# Side-chain swaps in a minibinder for a phage head-tail connector protein

The target is a phage head-tail connector protein from Holdemanella.

Target sequence: MDESNINMNSILESIKKCSGVSNWDSAFDPDLILFINSNFLALGQMGIESAKSFSVTDESTLWTDLMKDGPLLNAIKSWLYLKTRLEFDPPTGSALDSYKAMINEYEWRICSEVDYHGKLYN

Starting binder sequence: NRISAEEFAEFAAELRRRFEEAVRTRGGDLARLRRIYLAAVRSFLSFSMSPEEVEAYVEAKDEELAAI

Predicted complex (target, then binder):
Amino acid sequence: MDESNINMNSILESIKKCSGVSNWDSAFDPDLILFINSNFLALGQMGIESAKSFSVTDESTLWTDLMKDGPLLNAIKSWLYLKTRLEFDPPTGSALDSYKAMINEYEWRICSEVDYHGKLYN
Amino acid sequence: NRISAEEFAEFAAELRRRFEEAVRTRGGDLARLRRIYLAAVRSFLSFSMSPEEVEAYVEAKDEELAAI
């Protein structure tokens, strides 16, 4: 396997790498994909229209398929990396509290972007 | 309140449909599927509720789903 070709624009690949769960047995990929897609449903229902009917199917689904690069996409990426780690390989002790605080900060940032730009993404 | 009751009901209905479909088609680890469902509920509510309110709701929903 050629590790030098990890595509950071791939939603699935980037989430696995950045959440720190890249060494998981690939048998868990369907559960990870379900988790990711359920979070996109949440984003769509809160007002991010491009996420409402959006689905990750495999490594070929890209962040830029969801929306163009920018502050909102960066916040969504960071949010999902942290939530994936929290759900599938949670840190312990005070690190857990730090993850929860960072997730809350990114959620606030996402809401702020949606309130300002919500009509632009519909 | 950022999220209306109607918006939550729409989300919950679609999420429940996806959870039930996954249960029917996978026959896999039901506890893991339930946990994934609850994680998505947590994500949605966190945009409009305090952490305390979110966890109270998630605990109640977890109890309800244990009967499935």
């Amino acid at each position: 396997m050629d590790e030098s070709n990890i595509n950071m624009n791939s939603i699935l690949e980037s989430i696995k790498k950045c959440s720190g769960v890249s060494n998981w047995d690939s048998a868990f990929d369907p559960d990870l994909i379900l988790f990711i897609n359920s979070n996109f449903l949440a984003l769509g229902q809160m007002g991010i229209e491009s996420a409402k009917s959006f689905s990750v199917t495999d490594e070929s689904t890209l962040w830029t398929d969801l929306m163009k690069d920018g502050p909102l996409l960066n916040a969504i990426k960071s949010w999902l990396y942290l939530k994936t780690r929290l759900e599938f390989d949670p840190p312990t002790g005070s690190a857990l509290d730090s993850y929860k605080a960072m997730i809350n900060e990114y959620e606030w940032r996402i809401c702020s972007e949606v309130d300002y730009h919500g009509k632009l993404y519909n | 309140n950022r999220i209306s009751a109607e918006e939550f009901a729409e989300f919950a209905a679609e999420l429940r449909r996806r959870f039930e479909e996954a249960v029917r088609t996978r026959g896999g680890d039901l506890a893991r599927l339930r946990r994934i469902y609850l994680a998505a509920v947590r994500s949605f509510l966190s945009f409009s509720m305090s952490p305390e309110e979110v966890e109270a709701y998630v605990e109640a929903k977890d109890e309800e789903l244990a009967a499935i």

All structures and changes in binding are computed predictions, and none has been measured experimentally.

## 1. Phe8→Ala, Arg26→Lys, Phe44→Leu

The starting binder is the first reference. Its loop residue Arg26 holds target Pro30 and forms a salt bridge with target Asp31. Phe44 in helix 2 rests on target Ala42 and Gln45, while Phe8 has no steady partner.

Predicted affinity falls sharply, and no reliable bound arrangement emerges. Shrinking two aromatic side chains may weaken both fold and interface, but no single swap can be blamed.

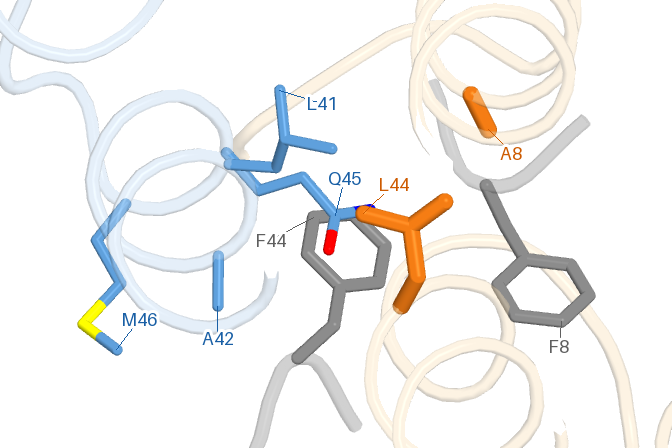
Phe44→Leu and Phe8→Ala with target Leu41, Ala42 and Gln45; old side chains are gray, new ones orange and target residues blue. Each close-up shows one of several predicted models, with close polar atoms joined by dashes; the discussion ignores those that don't recur across predictions.

## 2. Glu10→Leu, Glu14→Phe, Ser46→Val

In binder helix 1, Glu14 lies against target Leu41 and Glu10 grazes target Gln45. Ser46 in helix 2 just reaches target Glu107.

The result is a steep fall in predicted affinity. The binder cannot be placed confidently, so contacts offer no explanation.

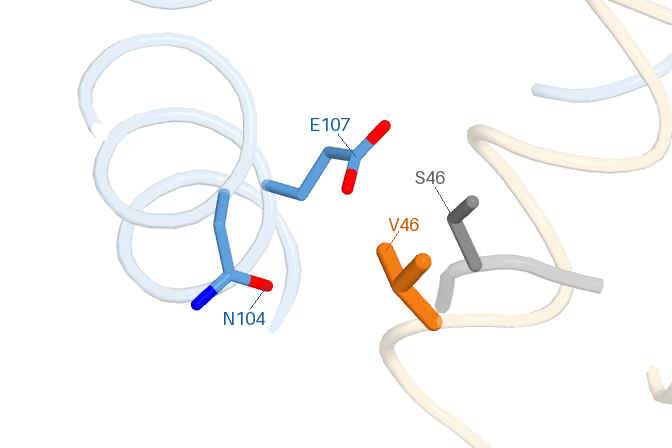
Ser46→Val, overlaid on the reference pose, with target Asn104 and Glu107.

## 3. Arg18→Tyr, Lys61→His

Arg18 in helix 1 hydrogen-bonds to the backbone of target Asn37 and touches target Leu41. Lys61 in helix 3 makes no lasting target contact.

Predicted affinity rises, and this design becomes the reference. Tyr18 covers target Leu34, Asn37 and Leu41 and hydrogen-bonds to the asparagine, while His61 finds no partner. A ring plausibly suits these leucines better than a charged group, although neither swap is tested alone.

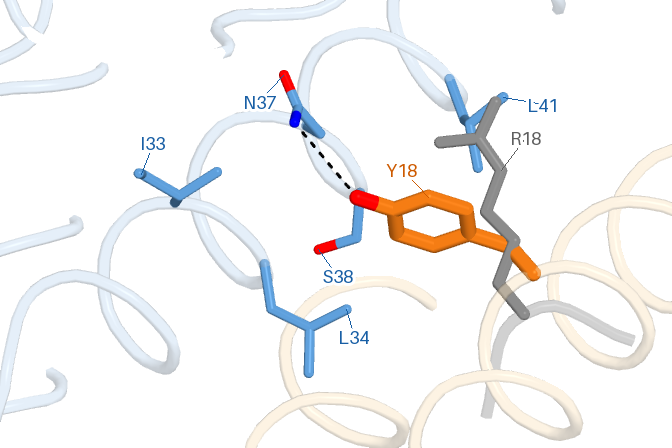
Arg18→Tyr with target Leu34, Asn37 and Leu41.

## 4. Glu7→Leu, Phe44→Asn, Ser46→Asn

Glu7 in helix 1 skims target Gln45 and His117. Phe44 sits on target Ala42 and Gln45, and Ser46 hydrogen-bonds to target Glu107.

Predicted affinity falls far below the reference, with no dependable pose. Replacing a packed ring with a small polar amide may contribute.

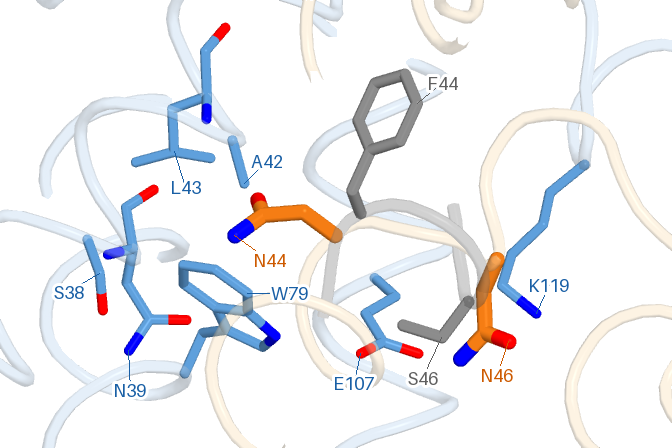
Phe44→Asn and Ser46→Asn, overlaid on the reference pose, with target Ala42 and Glu107.

## 5. Asp29→Leu, Ala39→Pro, Ser43→Asn

In binder helix 2, Ala39 touches target Phe35, and Ser43 hydrogen-bonds to target Asn39 and Lys83. Loop residue Asp29 has no steady partner.

A large fall in predicted affinity follows, and the complex is unresolved. Proline lacks a backbone NH and may disrupt helix 2.

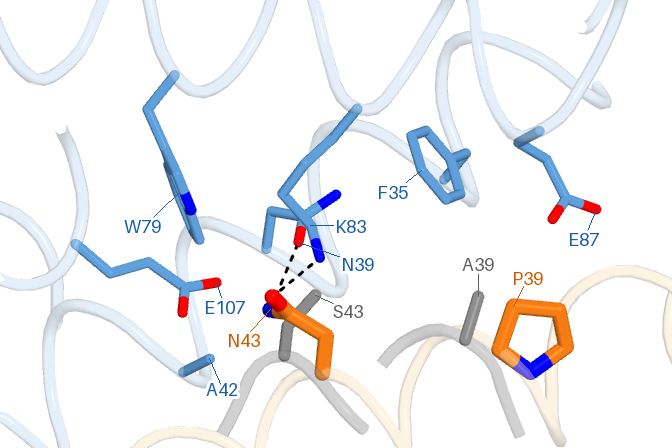
Ser43→Asn and Ala39→Pro with target Phe35, Asn39 and Lys83.

## 6. Leu15→Tyr, Ala40→Gly

Leu15 in binder helix 1 and Ala40 in helix 2 both meet target Ser38.

Predicted affinity falls, so the reference stands. Tyr15 gains a hydrogen bond to target Ser38, but Gly40 hardly reaches the surface and binder Tyr18 loses its hydrogen bond. The larger ring may displace its neighbors, and glycine may loosen the helix.

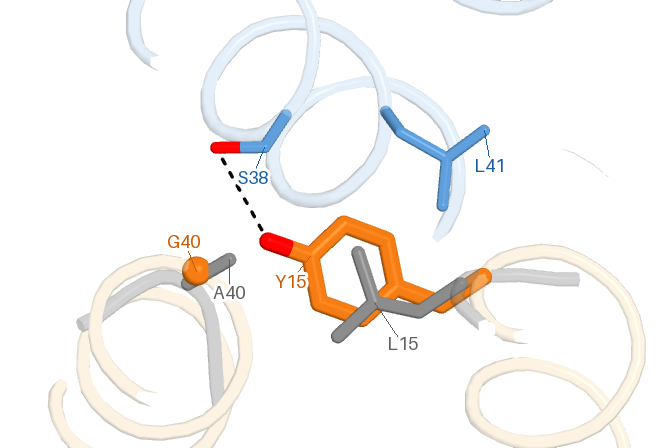
Leu15→Tyr and Ala40→Gly with target Ser38 and Leu41.

## 7. Phe19→Leu, Ser46→Tyr, Phe47→Asp

Phe19 in helix 1 contacts target Leu34 and Ser38, and Ser46 bonds to target Glu107. Phe47 in helix 2 nestles among target residues including Leu43, Met46, Trp79 and Ile110.

Predicted affinity falls heavily, leaving no credible pose. A carboxylate is probably costly in such nonpolar surroundings.

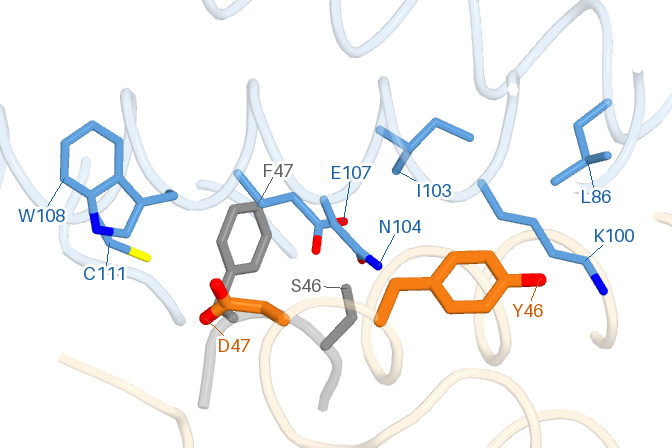
Phe47→Asp and Ser46→Tyr with target Asn104, Glu107 and Cys111.

## 8. Phe11→Asn, Leu15→Ala, Arg32→Val

Phe11 in helix 1 covers target Leu41, Ala42 and Gln45, and Leu15 meets target Ser38. Arg32 in helix 2 forms a salt bridge with target Asp31.

The fall in predicted affinity is large, and placement is uncertain. Giving up nonpolar bulk and a charge pair together is a likely cause.

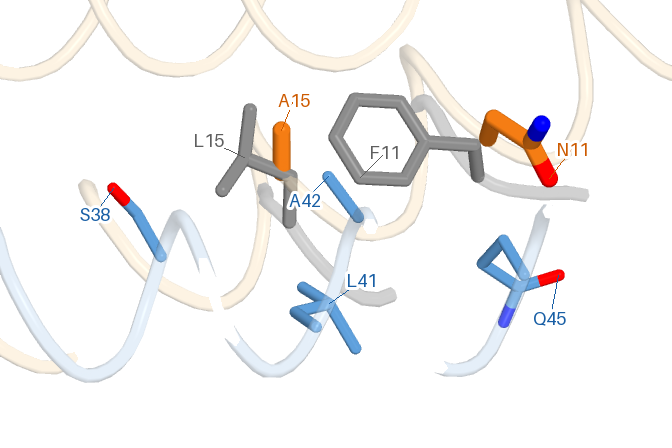
Phe11→Asn and Leu15→Ala with target Ser38, Leu41 and Gln45.

## 9. Ser43→Trp, Phe47→Tyr

Binder Ser43 bonds to target Asn39 and Lys83, while Phe47 occupies the patch around target Met46 and Trp79.

Predicted affinity falls steeply, and no convincing complex forms. The reference pose may lack room for tryptophan or a partner for the tyrosine hydroxyl.

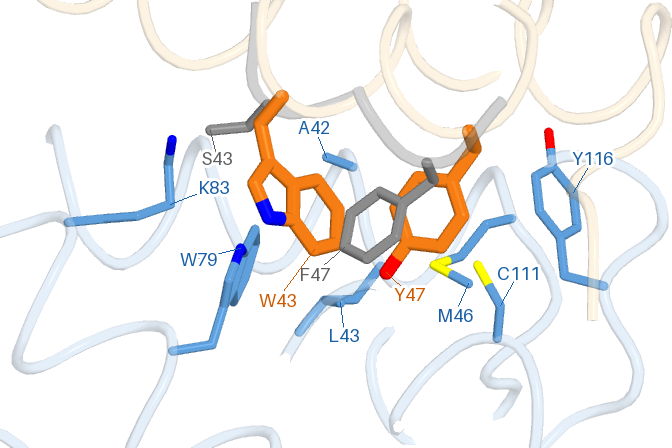
Phe47→Tyr and Ser43→Trp, overlaid on the reference pose, with target Met46, Trp79 and Lys83.

## 10. Glu14→Arg, Tyr18→Phe, Phe44→Leu

Binder Glu14 now has no steady partner. Tyr18 spans target Leu34, Asn37 and Leu41, and Phe44 contacts target Ala42 and Gln45.

Predicted affinity rises, giving a new reference with a shifted pose. Arg14 hydrogen-bonds to the backbone of target Lys52 and Phe54, Phe18 lies on target Asn37, Leu41 and Ser55, and Leu44 makes a backbone hydrogen bond to target Gln45. Arginine's reach toward the target loop's carbonyls may help. Phe44→Leu also appears in design 1, so the accompanying swaps seem to matter.

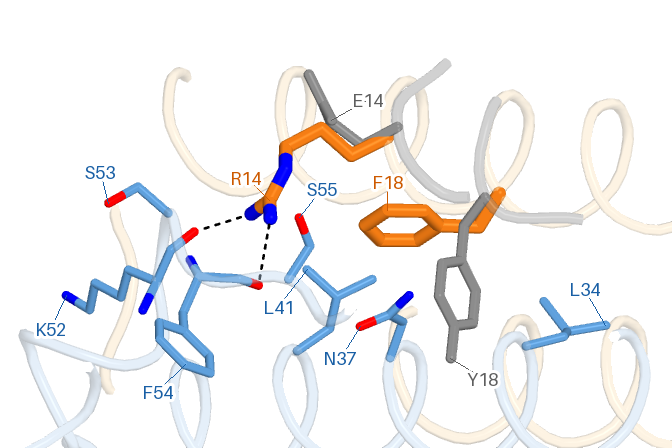
Tyr18→Phe and Glu14→Arg, with the old binder overlaid on the new pose, beside target Leu41, Lys52 and Phe54.

## 11. Ile3→Val, Ser43→Glu

Binder loop residue Ile3 touches target Gln45 and Lys52. Ser43 now only brushes target Gln45.

Predicted affinity falls sharply. Glu43 gains a salt bridge to target Lys83, but Val3 scarcely makes contact and binder Arg2 leaves target Gln45, Met46 and Gly47. The charge pair may not repay the cost of stripping water from glutamate.

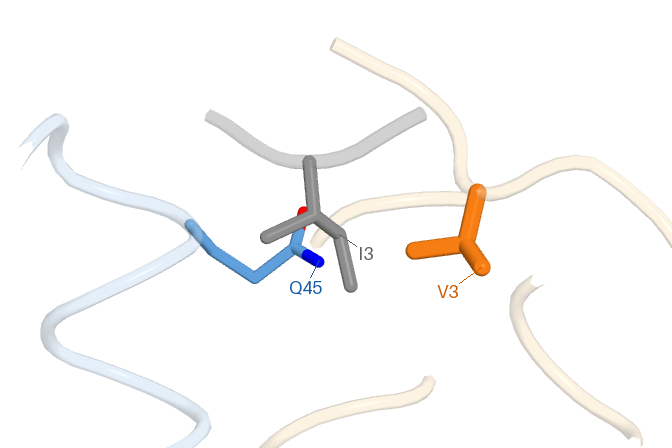
Ile3→Val, with the old binder overlaid on the new pose, beside target Gln45.

## 12. Ile3→Val, Phe11→Ala, Arg14→Gln

Binder Ile3 and Phe11 both touch target Gln45 and Lys52, with the ring also covering target Leu41 and Gly44. Arg14 bonds to the target loop's backbone.

Predicted affinity rises, and all three swaps enter the reference. Val3 rests on target Gln45, Gln14 meets target Leu41, and Ala11 makes little contact. Binder Leu44 and Phe47 gain target Leu41 and Ala42, respectively, so removing the ring may let helix 2 settle closer. Valine's acceptance here casts suspicion on Glu43 in design 11.

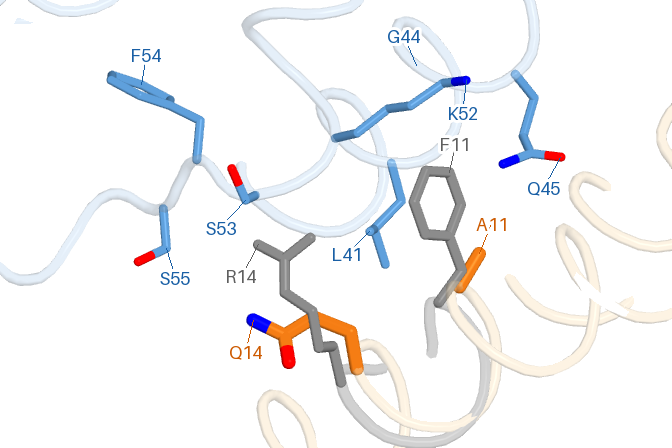
Phe11→Ala and Arg14→Gln with target Leu41, Gln45 and Lys52.

## 13. Gln14→Trp, Leu33→Val, Arg35→His

Binder Gln14 touches target Leu41. In helix 2, Leu33 lies against target Asp31 and Leu34, and Arg35 grazes target Glu87.

Predicted affinity falls a long way. Trp14 keeps the leucine contact and His35 bonds to target Glu87, but Val33 nearly loses touch, and binder Phe18 and Leu44 leave target Leu41. Tryptophan may crowd them out, while valine may be too short.

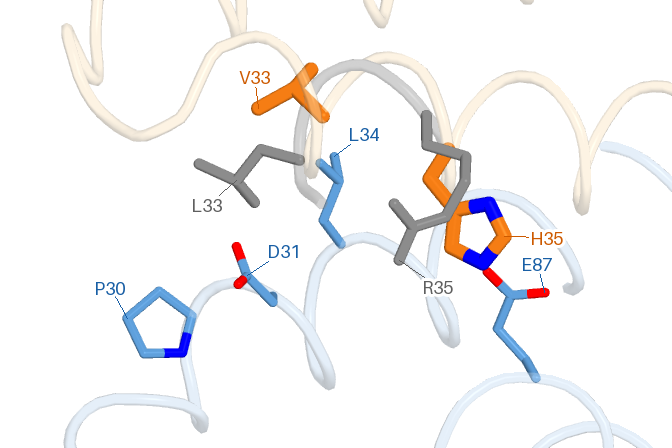
Leu33→Val and Arg35→His with target Asp31, Leu34 and Glu87.

## 14. Glu7→Pro, Thr25→Pro, Arg32→Lys

Binder Glu7 pairs with target Lys52, Thr25 skims target Pro30, and Arg32 rests on target Asp31 and Phe88.

A steep fall in predicted affinity comes with no trustworthy pose. Two prolines may distort helix 1, and one also removes a salt-bridging carboxylate.

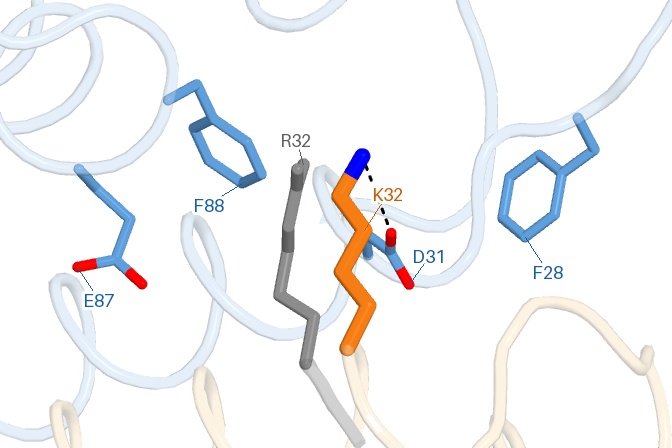
Arg32→Lys with target Phe28, Asp31 and Phe88.

## 15. Gln14→Arg, Leu45→Ala, Tyr57→Ile

Binder Gln14 contacts target Leu41. Neither Leu45 in helix 2 nor Tyr57 in helix 3 steadily touches the target.

Predicted affinity rises, making this design the reference. Arg14 retains target Leu41, adds target Ser53 and hydrogen-bonds to the backbone of target Lys52. Bridging helix and loop may explain the gain, though binder Ala45 and Ile57, still without partners, could act through the fold.

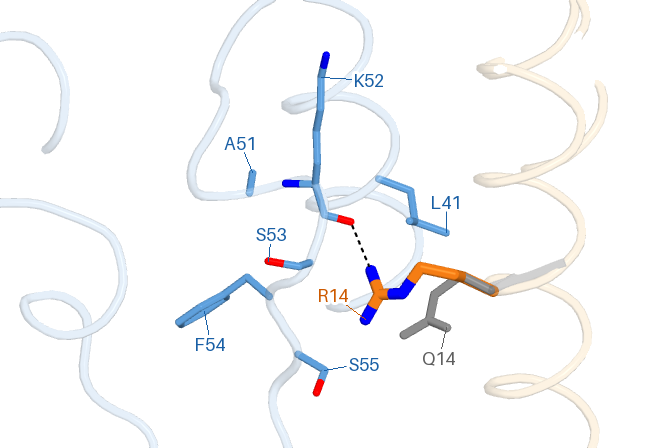
Gln14→Arg with target Leu41, Lys52 and Ser53.

## 16. Arg14→Asn, Arg26→His, Leu33→His

Binder Arg14 links target Leu41 to the nearby loop. Arg26 lies across target Phe28 and Pro30 and pairs with target Asp31, while Leu33 touches that aspartate and target Leu34.

Predicted affinity falls greatly. His33 adds a hydrogen bond to target Asp31, but Asn14 loses the loop and His26 the salt bridge. The shorter side chains probably cannot replace arginine's reach and charge.

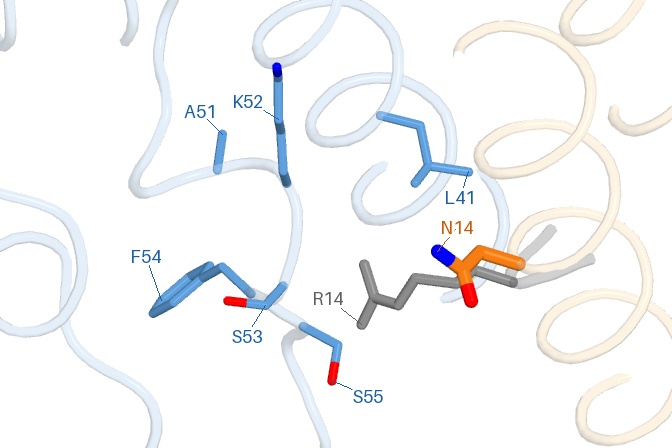
Arg14→Asn with target Leu41, Lys52 and Ser53.

## 17. Arg14→Tyr, Phe18→Gln, Phe19→Asn

Binder Arg14 bonds to the backbone of target Lys52, Phe18 covers target Asn37, Leu41 and Ser55, and Phe19 meets target Leu34.

Predicted affinity falls sharply, with no reliable placement. Polar amides are likely poor substitutes for rings against the target's leucines.

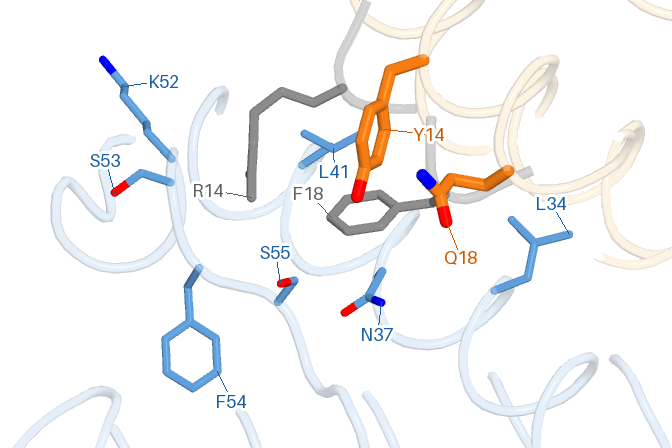
Arg14→Tyr and Phe18→Gln with target Asn37, Leu41 and Lys52.

## What the predictions favor

Design 15 is the best overall, with a confidently modeled interface and predicted affinity far above the start. It carries Ile3→Val, Phe11→Ala, Glu14→Arg, Arg18→Phe, Phe44→Leu, Leu45→Ala, Tyr57→Ile and Lys61→His.

Final binder sequence: NRVSAEEFAEAAARLRRFFEEAVRTRGGDLARLRRIYLAAVRSLASFSMSPEEVEAIVEAHDEELAAI

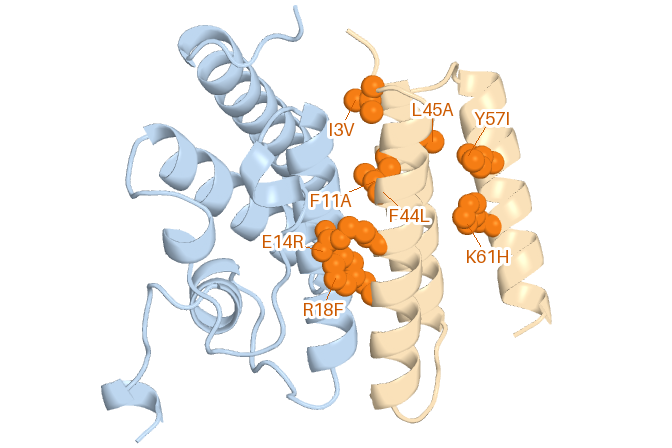
The final complex, with the target pale blue, the binder pale orange and changed side chains as orange spheres.

The predictions favor nonpolar cover along the target helix from Leu34 to Met46. The binder supplies it with rings at 18, 19 and 47 and aliphatic side chains at 15, 33, 36 and 44, while position 11 can be small in the final pose. Charged binder residues secure the edges: Arg26 and Arg32 beside target Asp31, Glu7 paired with target Lys52, and Arg14 reaching that lysine's backbone.

Because the swaps come in groups, individual preferences remain inferences. The predictions disfavor designs with prolines in the binder helices, small polar replacements for interface rings, shorter side chains at 26, or residues larger than serine at 43. An added hydrogen bond or salt bridge does not ensure higher predicted affinity when existing packing is lost.